# Editing a nanobody against a bacterial redoxin domain-containing protein

The target, a bacterial redoxin domain-containing protein: MKIKNQKSNYKDQSANLIQIVEPNEVTRRMSAGETFVVNIVAAWCPDCTVRQKQHIERFAQEIKLHGLDVLQVNVQQQRGEFISLEHENMTNQFGGHGYPRTVLIKHGKVADQDNVEIVTENALLALANKFIRITAES

The starting nanobody: EVKLVESGGGLVQPGGSLRLSCAASGFDFSLALMGWYRQTPGKQRDLVADILSEDTIDYGDSVKGRFTISRDNTKNTVYLQMNSLKPEDTAVYYCAAFITRYGAGVYWGQGTQVTVSS

Computed backbone of the complex, before any changes:
Amino acid sequence: MKIKNQKSNYKDQSANLIQIVEPNEVTRRMSAGETFVVNIVAAWCPDCTVRQKQHIERFAQEIKLHGLDVLQVNVQQQRGEFISLEHENMTNQFGGHGYPRTVLIKHGKVADQDNVEIVTENALLALANKFIRITAES
Amino acid sequence: EVKLVESGGGLVQPGGSLRLSCAASGFDFSLALMGWYRQTPGKQRDLVADILSEDTIDYGDSVKGRFTISRDNTKNTVYLQMNSLKPEDTAVYYCAAFITRYGAGVYWGQGTQVTVSS
């Protein structure tokens, strides 16, 4: 047994920093008037699966500390092929092509959607600042 | 009651330095995005810097490299170190708190005047 378990007990209580969901969960939360973050990714995209993945948990930690959930939806398993019509419709609703796309939903409506290929630590942390700022504004 | 109290403003010569402080109370300081904004004559209030954590800082373009924002969560205080001051930095500087949990909203201090003049 590795020693890692004793180091992180208090810090790991939010085991789901990023919730992997399908479009119907996003729709459900929007209809409920919730405020949350949606990260739209494609499984074939290295910017999603390699570059952003290295830093997205730090981003999600900051967002979660400020009371918001981060959801992630994979919309394409292969380049150019949406998993379903529902995945395609959601992608187009949130601004269309370009992955990863990181979207703020505020009170059930898109508040900020033009965050494409935000993949470095500094850019993601700046995005967290921006989202927290927008969320606090009335 | 949310309170933000700025201090440290004043008159300084070009090239000089000032350090602004903002003492905060009435909310969980560690869970707020804190920032400094300024209002110049004839303009809207502009972002100078904001800080979520020591690693999560954003600066306005005109102050990058000259100003440094920091926070001390044990003292509920956010700071702005202003170096290499220019006449264009003359403004009223406002502390801001962006709160997204209980007591959500944007809260402002009363401002502190900074004047950069020979």

The site was mostly helical, spanning target residues R58 to G67 and N122 to E137. The binder met it with its three binding loops: CDR1 (L31, L33), CDR2 (D50, L52, D55, T56) and CDR3 (F98, T100, R101, V106). Numbering is sequential along each chain and follows no antibody scheme. All structures and binding effects here were computed, and none was measured.

Variant 1. Compared with the starting design, the binder carrying L52V and T56V showed a large loss of predicted affinity. In CDR2, L52 had rested against target E62, H66 and I132, and T56 against L125. The variant could not be placed reliably, perhaps because valine shortened the reach at 52 or removed the hydroxyl at 56.

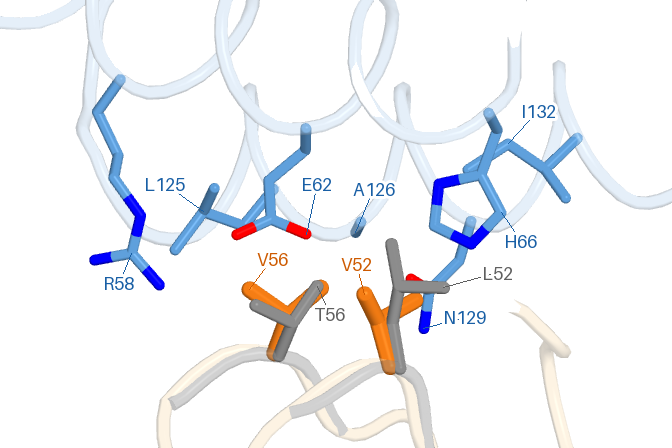
L52V and T56V are overlaid on the earlier pose near target E62, H66, L125 and I132, with old side chains gray, new ones orange and target residues blue. Dashes in these pictures mark polar contacts in a single prediction; the discussion ignores those that don't recur across predictions.

Variant 2. The CDR3 edits F98W and R101K were predicted to be strongly unfavorable for binding. F98 had lain against target R133 and A136, while R101 had hydrogen-bonded to the L65 backbone and touched G67. No dependable complex emerged. Tryptophan's bulk or the loss of arginine's branched hydrogen-bonding group could have been responsible.

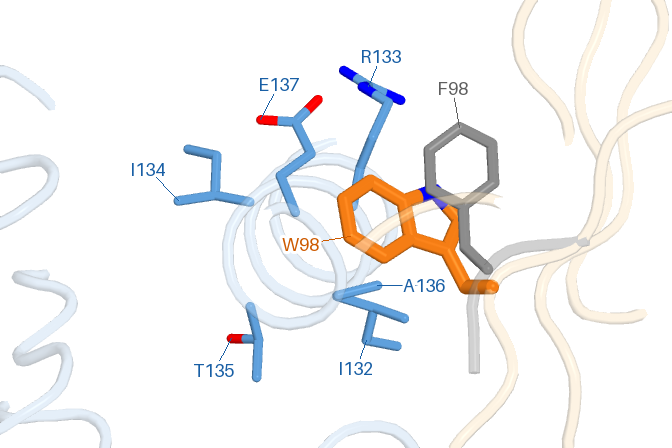
F98W is overlaid on the earlier pose near target R133 and A136.

Variant 3. What L33M, F98L and G105Q produced was much weaker predicted binding. Binder L33 had nestled among target N129, I132 and R133, F98 had covered R133 and A136, and G105 in CDR3 had grazed A136. Reshaping this packing may have spoiled the fit, but no trustworthy structure showed how.

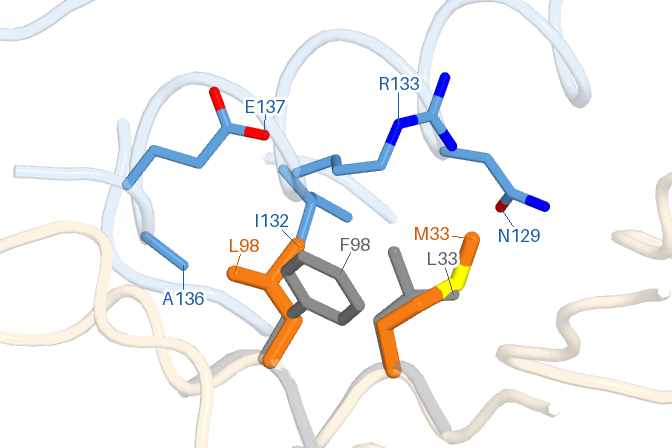
L33M and F98L are overlaid on the earlier pose near target N129, I132, R133 and A136.

Variant 4. Once T56A and R101G were introduced, the modelled interaction weakened sharply, leaving the binder's placement uncertain. Alanine offered less surface to target L125, and glycine had no side chain to reach the L65 backbone. Either loss could have mattered.

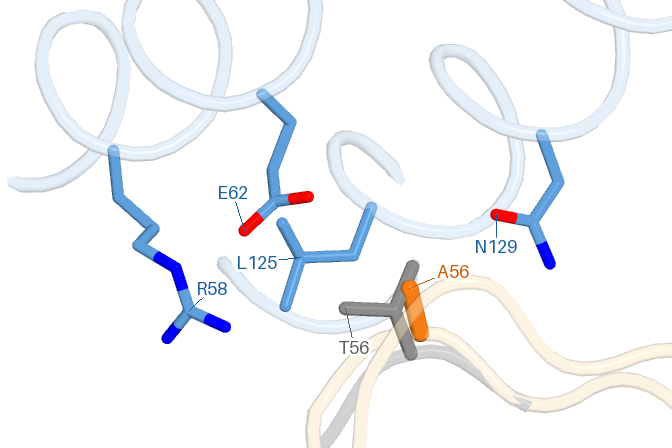
T56A is overlaid on the earlier pose near target R58 and L125.

Variant 5. Against the starting design, still the best design so far, the binder carrying L33Y, L52V and R101K showed a steep drop in predicted affinity. It found no settled position. Tyrosine may have crowded target N129, I132 and R133, where L33 had fitted, although both other edits had also appeared in earlier losses.

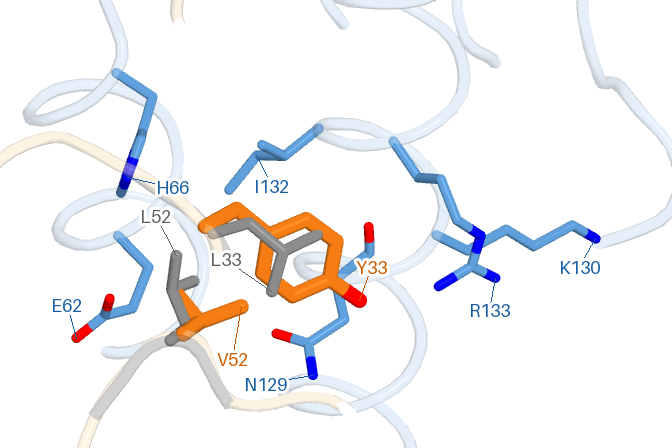
L33Y and L52V are overlaid on the earlier pose near target E62, H66, N129 and I132.

Variant 6. The computed effect of E54S in CDR2 was favorable for binding, and the edit was carried forward. Neither glutamate nor serine kept in touch with the target, so contacts did not explain the gain. Removing a negative charge may have eased longer-range repulsion, for instance from target E62.

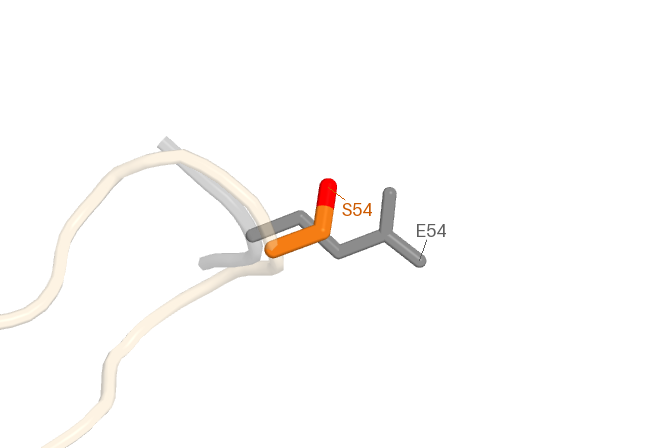
E54S is shown with no target residue close enough to draw.

Variant 7. Together, D28T, S54R and A104L produced tighter predicted binding, and all were kept. In CDR3, L104 reached target T135, whereas alanine had made no lasting contact, and binder R101 newly leaned on H66. Positions 28 in CDR1 and 54 in CDR2 stayed off the target. The added packing or the more positive charge could have helped, but neither was tested alone.

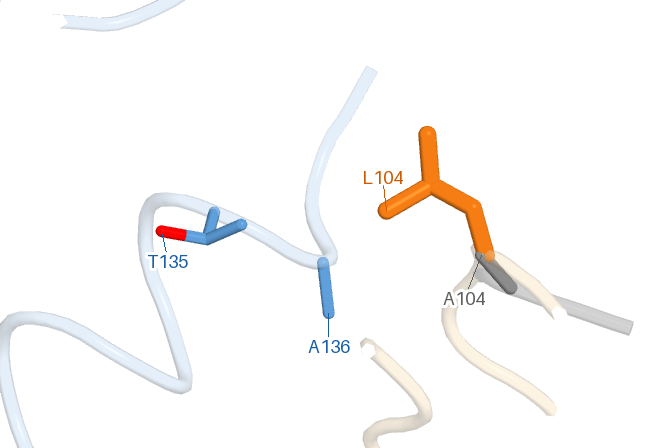
A104L is shown near target T135 and A136.

Variant 8. Once L33I and T56F were introduced, the modelled interaction strengthened, making this the best design so far. T56 had touched target L125 and, in the preceding design, hydrogen-bonded to R58. F56 gave up that bond and spread across L125, A126 and N129, a helical surface that plausibly suited a broad ring. I33 retained target N129 and I132 but let go of R133. Elsewhere, binder D55 regained a salt bridge to R58 seen at the start, R101 added a hydrogen bond to the K64 backbone, and L52 lost contact with H66. Both edits went forward, their separate contributions unknown.

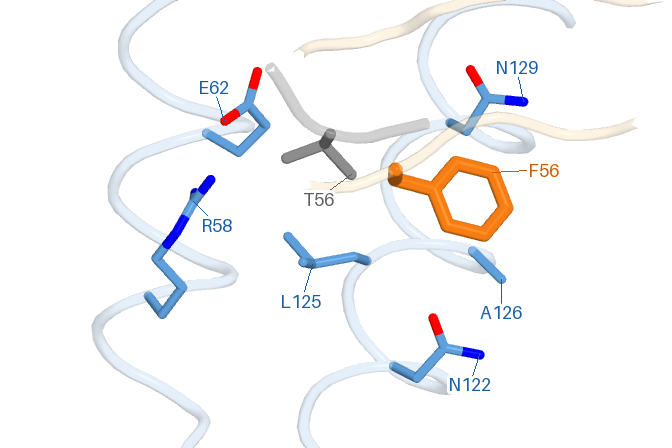
T56F is shown near target R58, L125, A126 and N129.

Variant 9. Compared with the best design so far, the binder carrying L52R showed a large loss of predicted affinity. L52 had sat against target E62 and N129. Arginine might have paired with the glutamate, yet no reliable arrangement formed, suggesting that leucine's shape mattered more than an opposite charge.

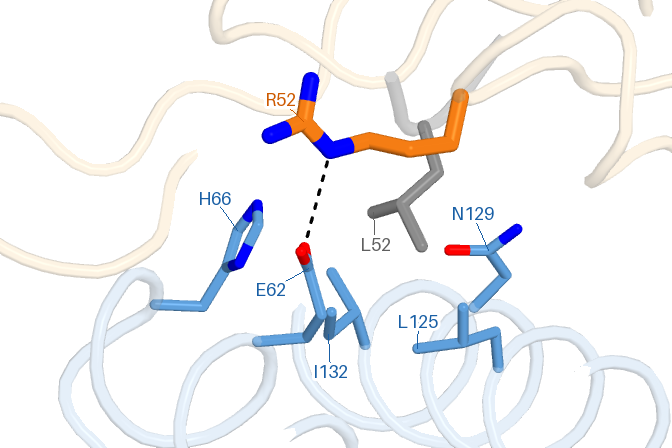
L52R is shown near target E62, H66 and N129.

Variant 10. The combination I33L, F98M and V106T was computed to be very unfavorable for binding, with no convincing docked structure. I33L restored the original leucine beside target N129 and I132. F98M removed the ring lying on R133 and A136, and V106T added a hydroxyl where valine had met A136 and E137. Poorer nonpolar packing was a possible cause.

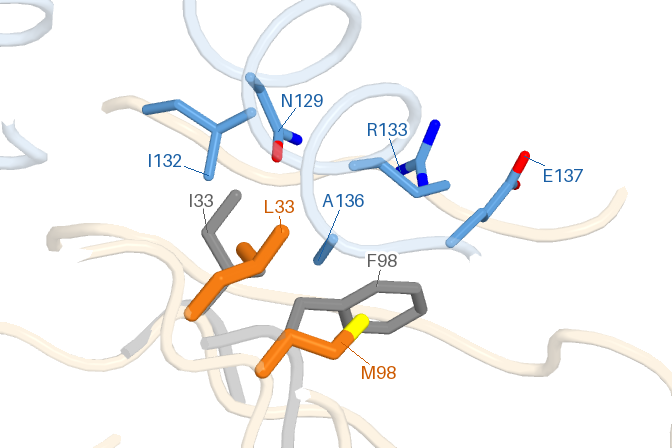
I33L and F98M are shown near target N129, I132, R133 and A136.

Variant 11. What F56R produced was far weaker predicted binding. A flexible, charged chain replaced the ring over target L125, A126 and N129, and the binder lost its defined position. This single edit suggested that the largely nonpolar patch accommodated arginine poorly.

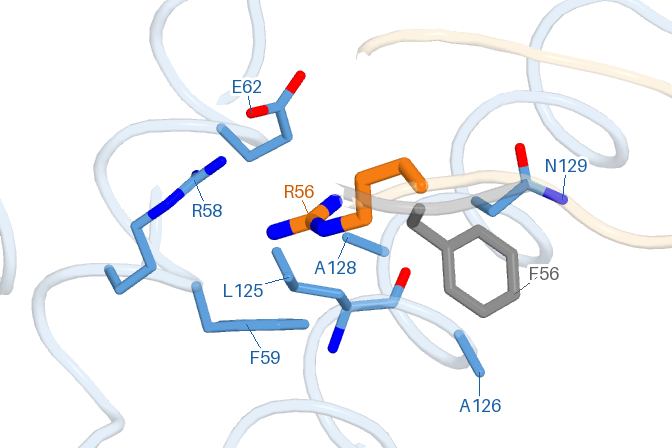
F56R is overlaid on the earlier pose near target E62, L125, A126 and N129.

Variant 12. With L52Q, I99Y and T100L introduced, the modelled interaction weakened greatly and its geometry became uncertain. Glutamine made the contact with target E62 and N129 more polar, and tyrosine enlarged a CDR3 residue that had only brushed A136. T100 had hydrogen-bonded to the target's H66 backbone while fitting against I132, T135 and A136. Leucine's side chain could not make that bond, one of several possible costs.

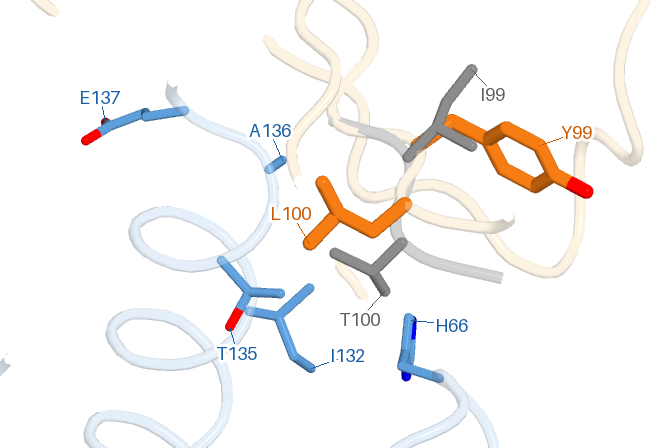
T100L and I99Y are overlaid on the earlier pose near target H66, I132, T135 and A136.

Variant 13. Relative to the best design so far, the binder carrying F56R and V106L showed much lower predicted affinity and no clear placement. The ring on target L125, A126 and N129 was again removed. Since F56R alone had been so costly, the effect of a larger residue beside A136 and E137 could not be read.

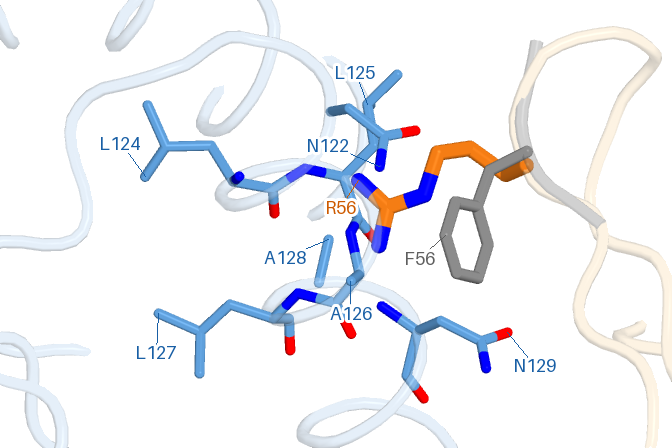
F56R is overlaid on the earlier pose near target N122, L125, A126 and N129.

Variant 14. The predicted effect of A32G and F56L was strongly unfavorable for binding. A32 in CDR1 had only skimmed target H66, but glycine may have loosened the loop. Leucine kept position 56 nonpolar, yet may have covered L125, A126 and N129 less well than the ring. No reliable structure distinguished these possibilities.

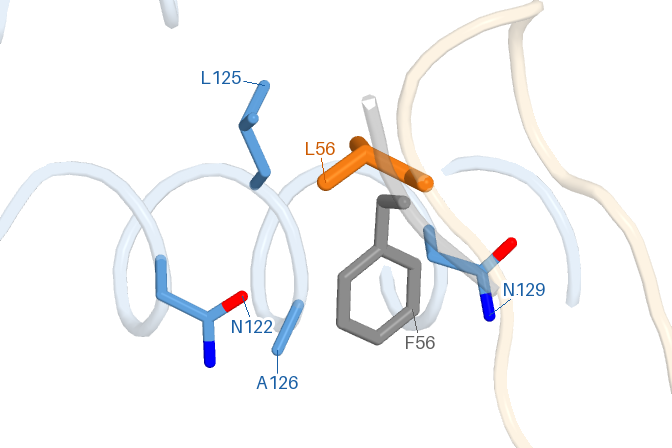
F56L is overlaid on the earlier pose near target L125, A126 and N129.

Variant 15. The CDR1 edits T28I and L31Y left predicted binding about the same and were not kept. Position 28 remained off the target, and Y31 rested on target L65, as L31 had by then. Binder R101 lost its hydrogen bond to the K64 backbone, hinting that this bond was dispensable.

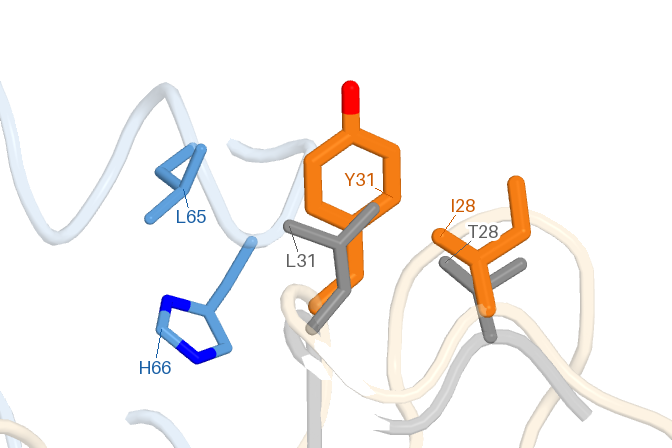
L31Y and T28I are shown with target L65 and H66.

Variant 16. Once G105L was introduced, the modelled interaction weakened severely, and no credible complex remained. Glycine had made only glancing contact with target A136. CDR3 may have needed its small size or backbone freedom, a reading consistent with the earlier loss involving G105Q.

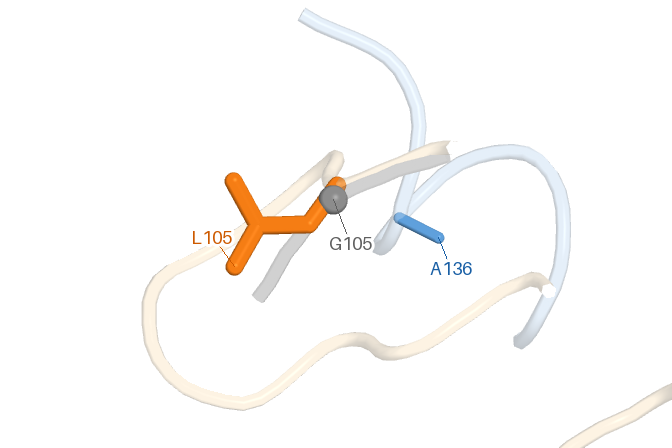
G105L is overlaid on the earlier pose near target A136.

Variant 17. Compared with the best design so far, the binder carrying L52R, F56D and T100S showed a large fall in predicted affinity and could not be positioned with confidence. L52R, beside target E62 and N129, had already been costly alone. Aspartate brought charge to the L125 and A126 patch, while serine kept a hydroxyl for the H66 backbone but offered less surface to I132, T135 and A136. Their shares in the loss were unresolved.

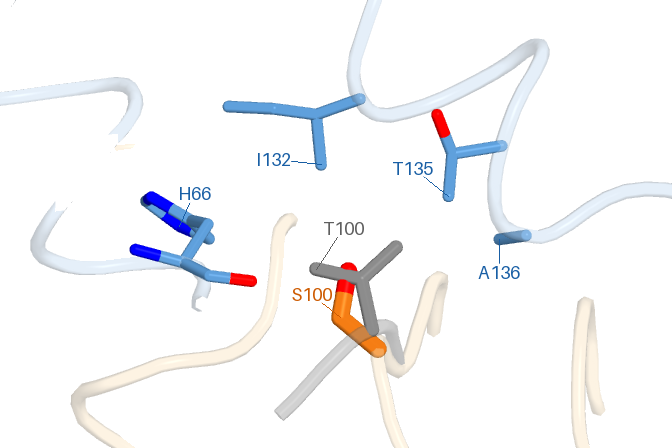
T100S is overlaid on the earlier pose near target H66, I132, T135 and A136.

The best design overall was variant 8, predicted to bind far better than the start. It carried D28T, L33I, E54R (by way of serine), T56F and A104L.

Its sequence: EVKLVESGGGLVQPGGSLRLSCAASGFTFSLAIMGWYRQTPGKQRDLVADILSRDFIDYGDSVKGRFTISRDNTKNTVYLQMNSLKPEDTAVYYCAAFITRYGLGVYWGQGTQVTVSS

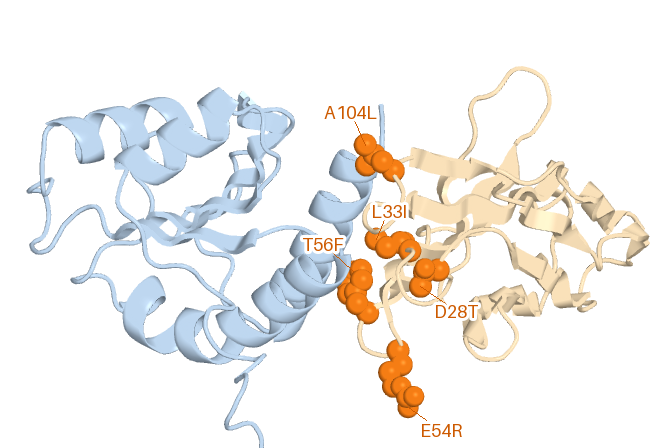
The final complex is shown with the target pale blue, the binder pale orange and the side chains that differ from the start as orange spheres.

Against this target, the predictions favored closely fitted nonpolar side chains along the helix from L125 to A136: phenylalanines at binder positions 56 and 98, and aliphatic residues at I33, L52, L104 and V106. Polar contacts completed the interface, with binder D50 engaging target N129 and R133, D55 pairing with R58, and T100 and R101 bonding to the backbone from K64 to H66. Several of these preferences rested on combined edits, and D50 and D55 were never varied.

The predictions also favored dropping the negative charge at binder position 54 and keeping glycine at 105, while positions 28 and 31 appeared tolerant. The clearest things to avoid were arginine at 52 or 56 and a bulky residue such as leucine at 105, each of which alone sharply reduced predicted binding.